Client: The target is a HmuY family protein from Sphingobacterium: MTKPYFKFSTGEVVKKPGDDNWDICFEHAQLKINGGTMGNPVRTGNAKAIIVHTAYQNIKDIPNLSDLKQDDGRTDFALGYRSGGKTWYYMDENNFYMPYPEKTMFIQTADQKGFVKLQILSFYRDMPNLKGETYESISTRAGFFTFRYQYIEKGQRFH
The starting minibinder is: MDEYIVTIPAGMDEETIELRQVVGKHNPNLMGDADDLIFAEDDEELDDAFDRILANFPAGSPEARRLRRLYRRYRRRRRRRRR

Predicted structure:
């Protein structure tokens, strides 16, 4: 099973990750950034990030950059770790991965040139309604991150 | 300035799905420990998370035996990925 790597400035999945050519990677439900001291993968870039507890559409400005984190510890991921309100999702009563509508991921890119606001919209292929589904009936569609984002450079504002 | 909507398939393996199902049906409050097991960075973290989960099942119960079988398969497959 591969971990997809993504670079926001190009909008592309990165086939040969290294240096600062990727910003974020996805492993199961965990969001990992290309910055920090953790391995698996080795972080070779300088990305930083934080979860902003504000709805995506309401974020216009860059937060205080001194508050940003990197992936520096086993429970110290910049974009959070675990269910239970610590990261982008909660587990509902049917054990579905549900994005919080008022959590936005803010990311300074691995090359330090850009900033991103990102909202996860769904963890399930084709963004299903989930009504009438069970954990088992939807399981083969899990692990499909659908997200929206804006990429800006220094001196710009989010829309 | 453009806004983009992207879908990226990260995938989830069968053992992870089944393990979370067994744990969640038994005690939803253990889902944090299930996440620790999935996101563990080394064998010590992995085994510690599994031991915490297993401690919440009666010794010798069918669920405990099922969890041990799932865990053995998961642990073997995870080791192959660490090359």
């Amino acid at each position: 099973m591969t971990k997809p790597y993504f670079k926001f400035s190009t909008g592309e999945v990165v086939k040969k990750p290294g240096d600062d050519n990727w910003d974020i990677c996805f492993e199961h439900a965990q969001l990992k950034i290309n910055g920090g001291t953790m391995g698996n993968p080795v972080r070779t870039g300088n990305a930083k990030a934080i979860i902003v507890h504000t709805a995506y559409q309401n974020i216009k400005d860059i937060p205080n950059l001194s508050d940003l984190k990197q992936d520096d510890g086993r429970t110290d991921f910049a974009l959070g770790y675990r269910s239970g309100g610590k990261t982008w999702y909660y587990m509902d009563e049917n054990n579905f991965y549900m994005p919080y509508p008022e959590k936005t991921m803010f990311i300074q890119t691995a090359d330090q040139k850009g900033f991103v606001k990102l909202q996860i919209l769904s963890f399930y292929r084709d963004m299903p309604n989930l009504k009438g589904e069970t954990y088992e009936s939807i399981s083969t569609r899990a692990g499909f991150f659908t997200f929206r984002y804006q990429y800006i450079e220094k001196g710009q504002r989010f829309h | 300035m453009d806004e983009y909507i992207v879908t990226i398939p990260a995938g989830m393996d069968e053992e992870t799905i089944e393990l979370r199902q067994v744990v969640g049906k038994h005690n939803p409050n253990l889902m944090g420990d299930a996440d620790d097991l999935i996101f563990a960075e080394d064998d010590e973290e992995l085994d510690d998370a599994f031991d915490r989960i297993l401690a919440n099942f009666p010794a010798g119960s069918p669920e405990a035996r099922r969890l041990r079988r799932l865990y053995r398969r998961y642990r073997r497959r995870r080791r192959r990925r660490r090359r």

Consultant: All structures and effects here come from computation, not from experiment.

Client: Would swapping binder Ile5 to Val be a predicted gain or loss for binding?

Consultant: Neither one. In the binder's first strand, Ile5 rests against target Arg148, while the shorter Val only grazes it and its neighbors. That contact seems to matter little. The parent, our best design so far, stays.

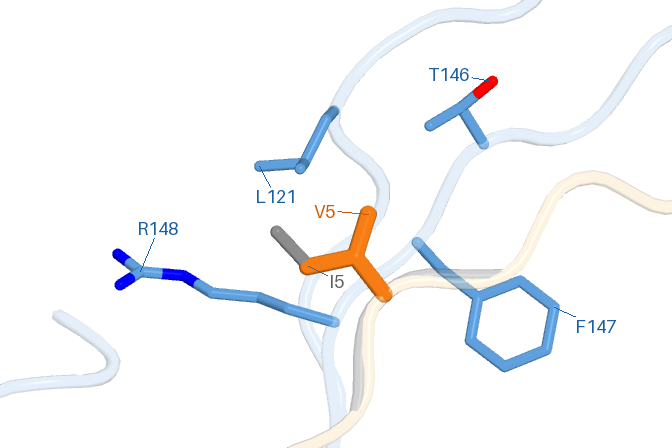
Ile5 to Val near target Thr146 and Arg148, with the old side chain gray, the new one orange and target residues blue. Only one of the repeated predictions is pictured each time, with dashes for its possible hydrogen bonds; the text counts only contacts that most of the models share.

Client: Should I expect Ala10 to Arg with Phe39 to Asn to boost binding?

Consultant: Yes, a boost is likely, and this becomes the parent. In the loop after the strand, Ala10 touched target Pro4, Phe26 and Phe145; Arg reaches out to hydrogen-bond with the target backbone at Thr140 and Ala142. In helix 2, Asn39 keeps Phe's contact with target Tyr81 but gives up Ala29 and Gln30. Either swap could be responsible.

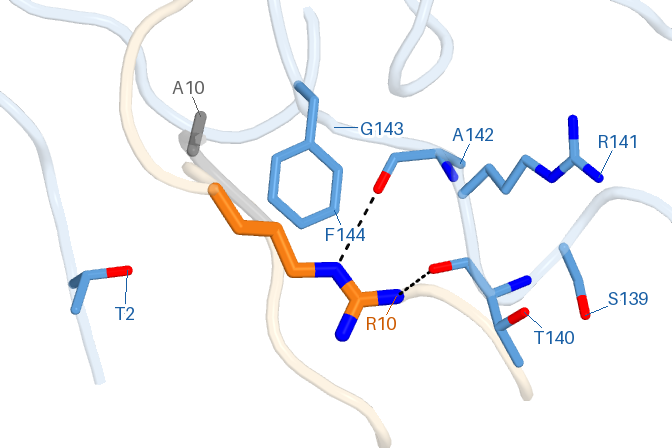
Ala10 to Arg, with target Thr140, Ala142, Gly143 and Phe144.

Client: Is the predicted effect of Glu41 to Val on affinity positive, negative, or null?

Consultant: Null, so the parent stays. This loop residue trades contact with target Met38 for Arg74, Thr75, Phe77 and Tyr81. The surface there mixes charged and aromatic groups, which may explain why it accepts either side chain.

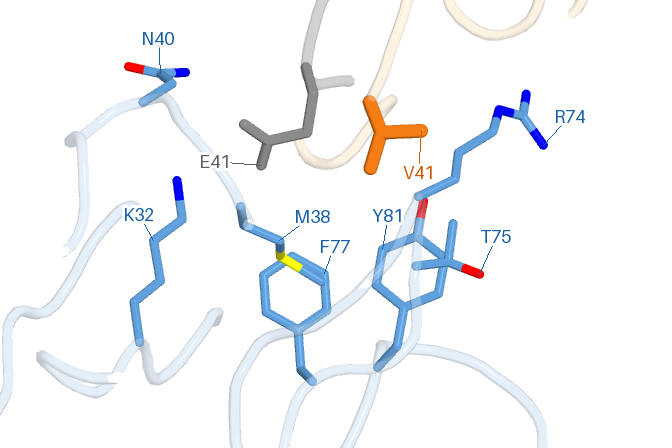
Glu41 to Val, with target Met38, Arg74, Phe77 and Tyr81.

Client: Is Gly11 to Pro predicted to strengthen or weaken binding?

Consultant: Predicted to strengthen it, and we keep it. Gly11 made backbone hydrogen bonds with target His28 and Gly143. Pro loses those but lays its ring against target Phe144. That nonpolar contact and a stiffer loop plausibly outweigh the loss.

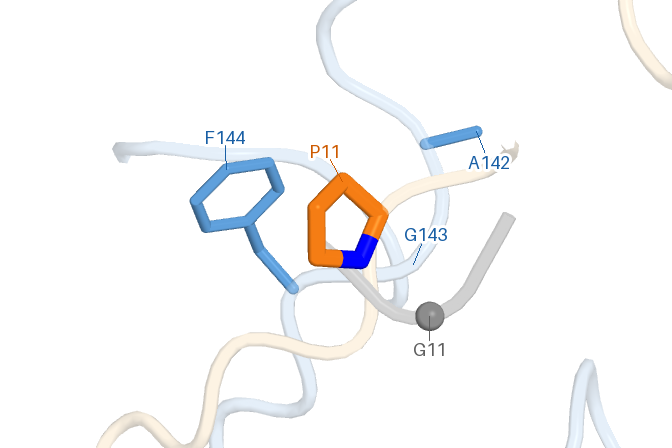
Gly11 to Pro near target Gly143 and Phe144, with the old binder overlaid on the new pose.

Client: Would Met1 to Gly with Ile8 to Val be a gain or a loss?

Consultant: A predicted loss, so the parent stands. Binder Met1 leaned on target Ile152 and His159, which Gly hardly reaches. In the strand, Val8 keeps Ile's contacts with target Pro4, Phe6, Phe26 and Phe147 and adds Val13. Suspicion falls on position 1, though this design cannot separate the swaps.

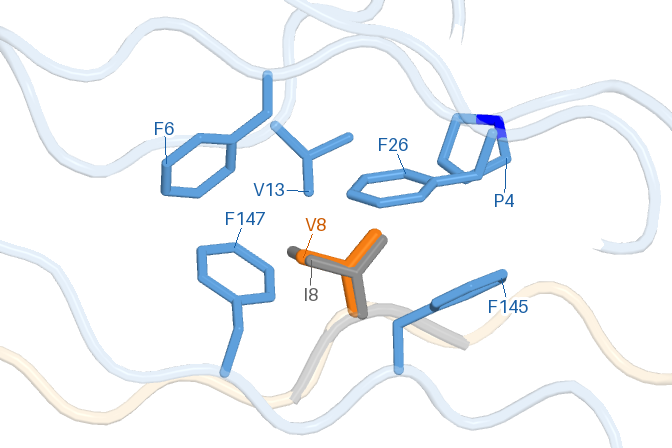
Ile8 to Val among target Pro4, Phe6, Val13, Phe26 and Phe147.

Client: Should I expect Met1 to Gly alone to boost binding?

Consultant: No, expect a decline, and we drop it. The binder's first residue again loses its hold on target Ile152 and His159, so a substantial side chain seems useful there. This swap could account for the previous loss by itself.

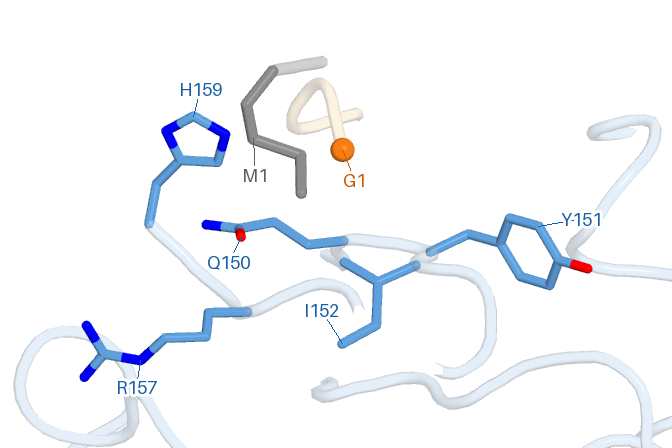
Met1 to Gly, with target Ile152 and His159.

Client: Is the effect of Tyr4 to Leu with Ile8 to Val positive, negative, or null?

Consultant: Positive in the predictions, giving a new parent. Like Tyr, Leu4 touches target Tyr149 and pairs with its backbone, so the strand needs no aromatic ring here. Val8 again adds target Val13 to its hydrophobic surroundings. Both residues suit a nonpolar surface, but the credit cannot be divided.

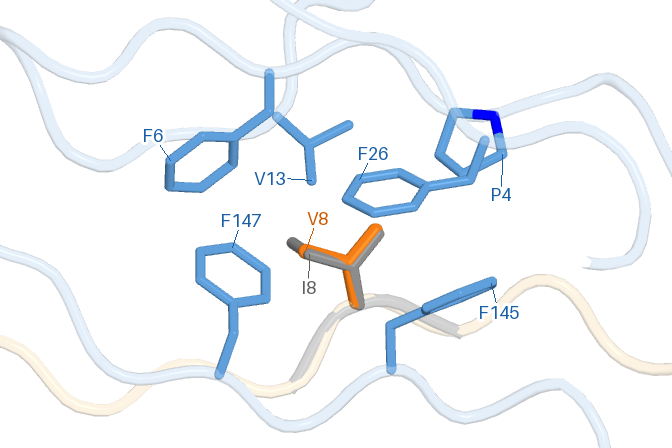
Ile8 to Val, with target Phe6, Val13, Phe26, Phe145 and Phe147.

Client: Is Met12 to Asp with Asp35 to Pro predicted to strengthen or weaken binding?

Consultant: Predicted to weaken it greatly, with no reliable binding arrangement, so the parent stays. In the parent, loop residue Met12 touches target Tyr97, Phe123 and Ala142, a poor setting for a charge. Asp35 hydrogen-bonds to target His28, Tyr89 and Tyr97. Pro cannot replace those bonds and may distort helix 2. Either swap could do the damage.

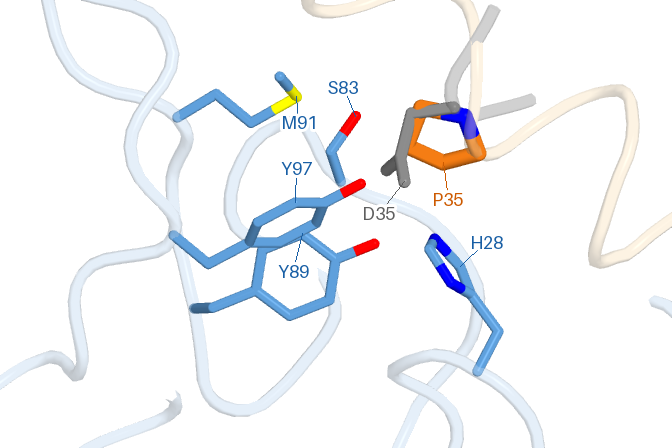
Asp35 to Pro near target His28, Tyr89 and Tyr97, with the variant overlaid on the parent's pose.

Client: Would Gln21 to Ile with Asp42 to Asn be a gain or a loss?

Consultant: A large predicted loss, with no trustworthy placement on the target, and we keep neither. Gln21, in helix 1, lies against target Glu136, an awkward neighbor for greasy Ile. In a loop, Asp42 forms a salt bridge with target Arg74 that neutral Asn cannot make. Both are plausible causes.

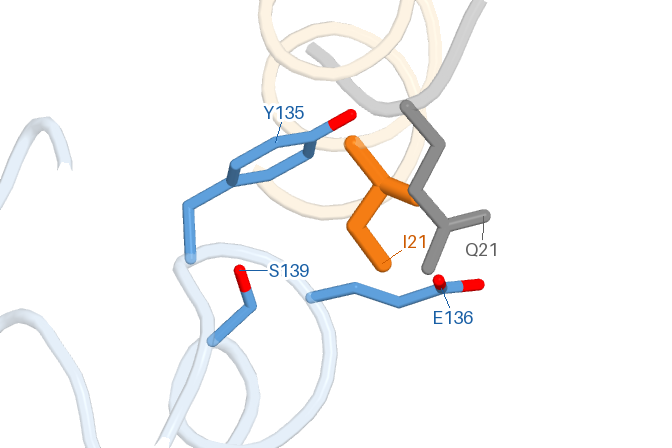
Gln21 to Ile, with target Tyr135, Glu136 and Ser139.

Client: Should I expect Ile17 to Leu with Asn39 to Val to boost binding?

Consultant: No, expect a steep decline; the parent stays. In helix 1, Leu17 touches target Ser139 just as Ile did. Asn39 had hydrogen bonds involving target Tyr81 and Tyr89, whereas Val only nestles against Arg74, Phe77 and Tyr81. Losing those bonds may matter, but the binder's strand also loses contacts, and neither swap is isolated.

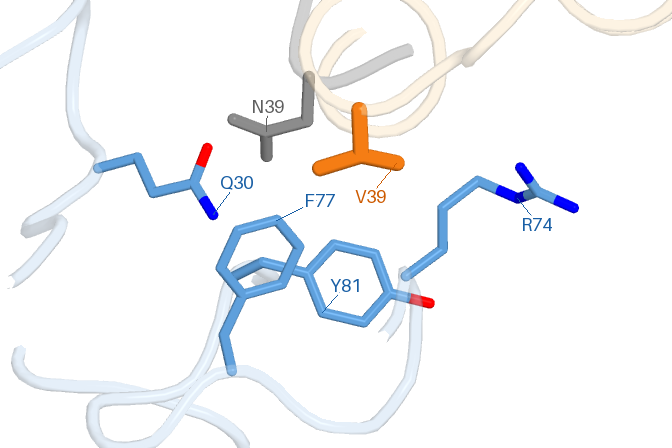
Asn39 to Val near target Arg74, Phe77 and Tyr81, with the old binder overlaid on the new pose.

Client: Is the predicted effect of Ile5 to Lys with Ile17 to Ala positive, negative, or null?

Consultant: Strongly negative, and the complex becomes uncertain, so both are dropped. Ile5 only brushes the target in this parent, but Lys would put a positive charge near target Arg148. Ala17 would offer target Ser139 less surface than Ile does. These modest contacts don't clearly explain so large a fall.

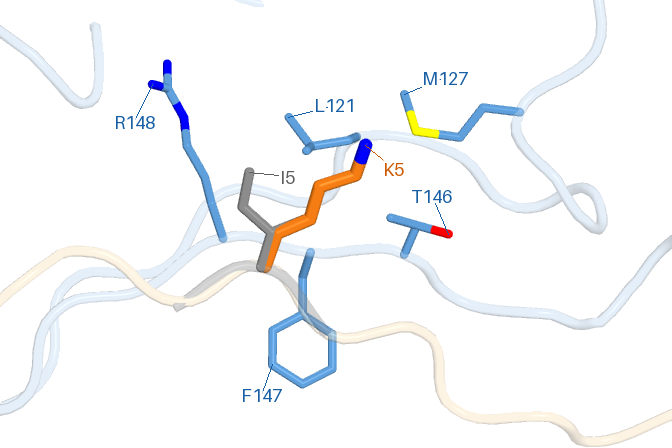
Ile5 to Lys, with target Leu121, Thr146 and Arg148.

Client: Is Leu4 to Ile with Pro9 to Trp predicted to strengthen or weaken binding?

Consultant: Predicted to weaken it sharply, leaving no dependable model of the complex. The parent stays. Leu4 pairs with target Tyr149, and Pro9 sits against target Phe144 at the strand's other end. Bulky Trp in place of a compact, rigid ring looks the more disruptive swap, but Ile4 may contribute.

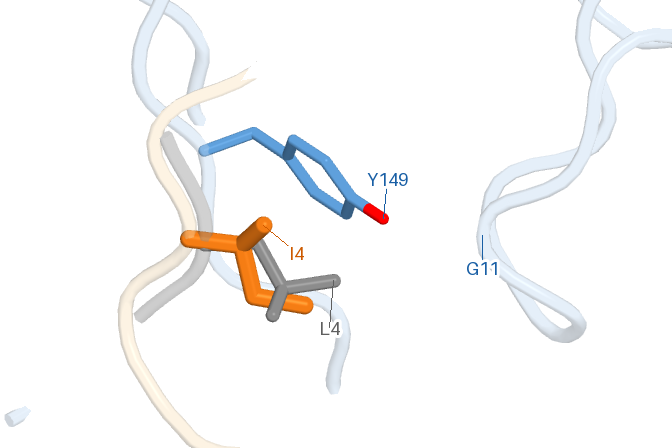
Leu4 to Ile, with target Gly11 and Tyr149.

Client: Would Arg20 to Leu with Glu45 to Asn be a gain or a loss?

Consultant: A large predicted loss, so neither carries forward. In helix 1, Arg20 hydrogen-bonded to target Tyr97; Leu touches Tyr135 instead. In helix 3, Glu45 made salt bridges with target Arg74 and Arg82 and a hydrogen bond to Tyr81, while Asn makes no lasting contact. Two polar anchors go together, so their shares are unknown.

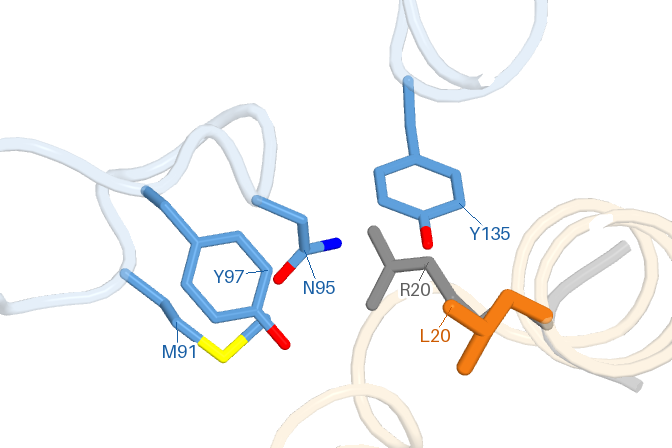
Arg20 to Leu, with target Tyr97 and Tyr135.

Client: Should I expect Met12 to Glu with Gln21 to Arg to boost binding?

Consultant: No, expect a marked decline, and the parent remains. Glu12 abandons Met's contacts with target Tyr97, Phe123 and Ala142. Arg21 leaves target Glu136 despite their opposite charges, merely skimming Ser139 and Thr140. Both acids at position 12 have fared badly, suggesting a nonpolar preference, although each came with another swap.

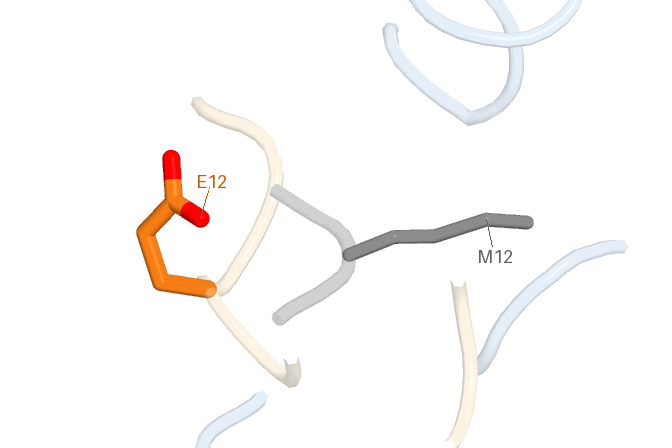
Met12 to Glu, with the old binder overlaid on the new pose and no target residue close enough to draw.

Client: Is the effect of Arg81 to Ser on affinity positive, negative, or null?

Consultant: Strongly negative, as modelled, so Arg stays. Neither residue at this helix 4 position holds a contact with the target. Elsewhere, binder Met31 loses target Tyr135 and binder Asp35 loses its hydrogen bond to target His28. The effect may be indirect; the contacts at position 81 don't explain it.

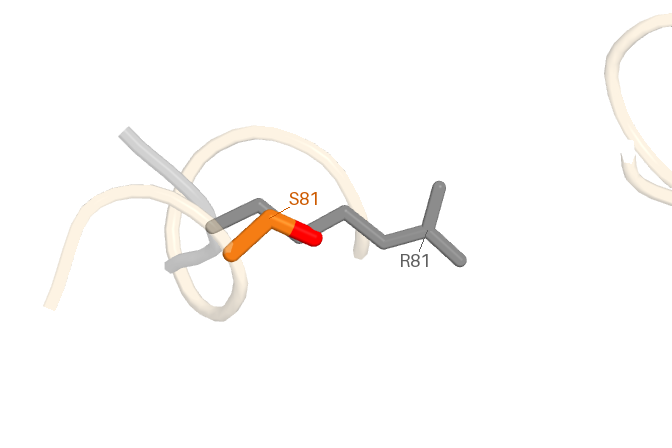
Arg81 to Ser, with no target residue close enough to draw.

Client: Is Gly32 to Lys with Ile38 to Asn predicted to strengthen or weaken binding?

Consultant: Predicted to strengthen it, making this the parent. Both sit in helix 2, and their contacts hardly change: position 32 grazes target Met91, and position 38 touches target His28. Lys may steady the helix better than Gly, and Asn may suit the polar histidine, but both ideas are inferences.

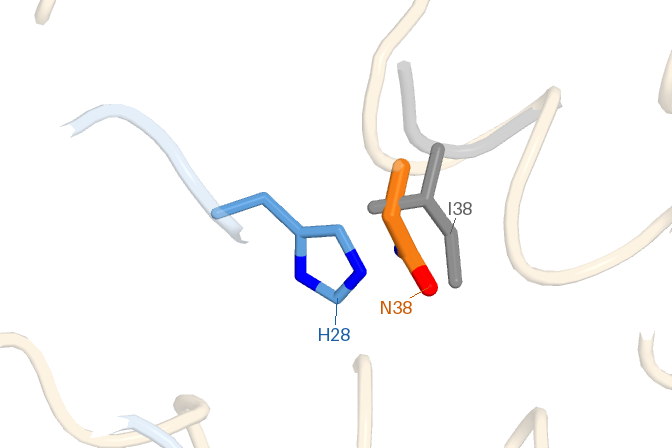
Ile38 to Asn, beside target His28.

Client: Would Val6 to Asp with Met12 to Ile be a gain or a loss?

Consultant: A large predicted loss, without a credible bound arrangement, so the parent holds. Val6 lies against target Phe6 and Phe147 and pairs with the latter's backbone. Asp would probably bury a charge there, and it favors strands less. Ile12 also changes the shape of the residue touching target Ala142, so it may share the blame.

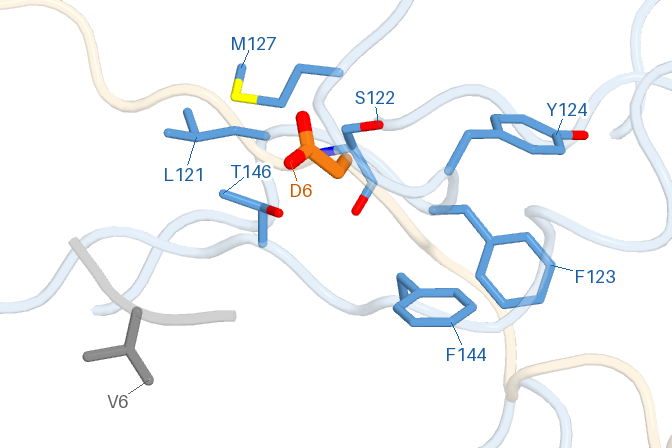
Val6 to Asp near target Leu121, Phe144 and Thr146, with the variant overlaid on the parent's pose.

Client: Should I expect Asn38 to Ile with Arg83 to Ala to boost binding?

Consultant: No, expect a decline, and we keep the parent. Ile38 touches target His28 as Asn did, and neither residue at the binder's tail position 83 engages the target steadily. This fits a preference for Asn38, but the second swap prevents a firm conclusion.

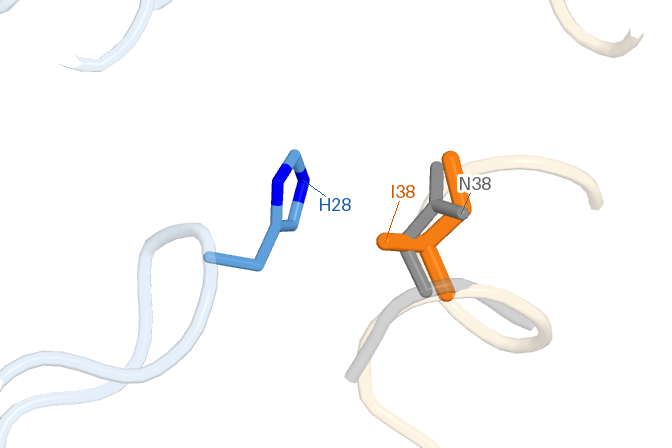
Asn38 to Ile, beside target His28.

Client: Which design is best overall?

Consultant: The one carrying Tyr4 to Leu, Ile8 to Val, Ala10 to Arg, Gly11 to Pro, Gly32 to Lys, Ile38 to Asn and Phe39 to Asn. It is predicted to bind far better than the start, with a confidently modelled interface.

Its sequence is: MDELIVTVPRPMDEETIELRQVVGKHNPNLMKDADDLNNAEDDEELDDAFDRILANFPAGSPEARRLRRLYRRYRRRRRRRRR

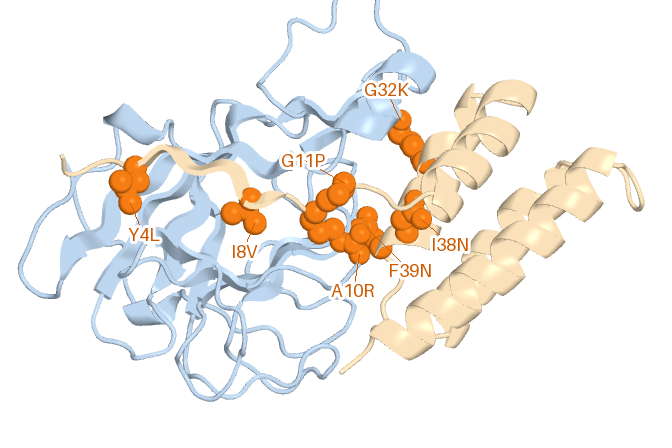
The final complex, with the target pale blue, the binder pale orange and side chains that differ from the start as orange spheres.

Client: What does this target want from a binder?

Consultant: The predictions favor a strand that pairs with the target backbone at Phe145, Phe147 and Tyr149. Binder Leu4, Val6 and Val8 supply nonpolar side chains along it, and Pro9 and Pro11 meet target Phe144. Between them, Arg10 lies against target Pro4, Phe26 and Phe145 in the final model.

They also favor a polar second surface. Binder Arg20, Asp35 and Asn39 form hydrogen bonds around target His28, Tyr89 and Tyr97. The acids at binder positions 36, 41, 42 and 45 answer target Arg82, Lys32 and Arg74, though position 41 tolerates Val.

The predictions argue against Gly at binder position 1 and Ser at 81. Less certainly, since those swaps came in pairs, they argue against acids at 6 or 12, bulk at 9, Pro at 35, and removing the hydrogen bonds and salt bridges of that polar surface.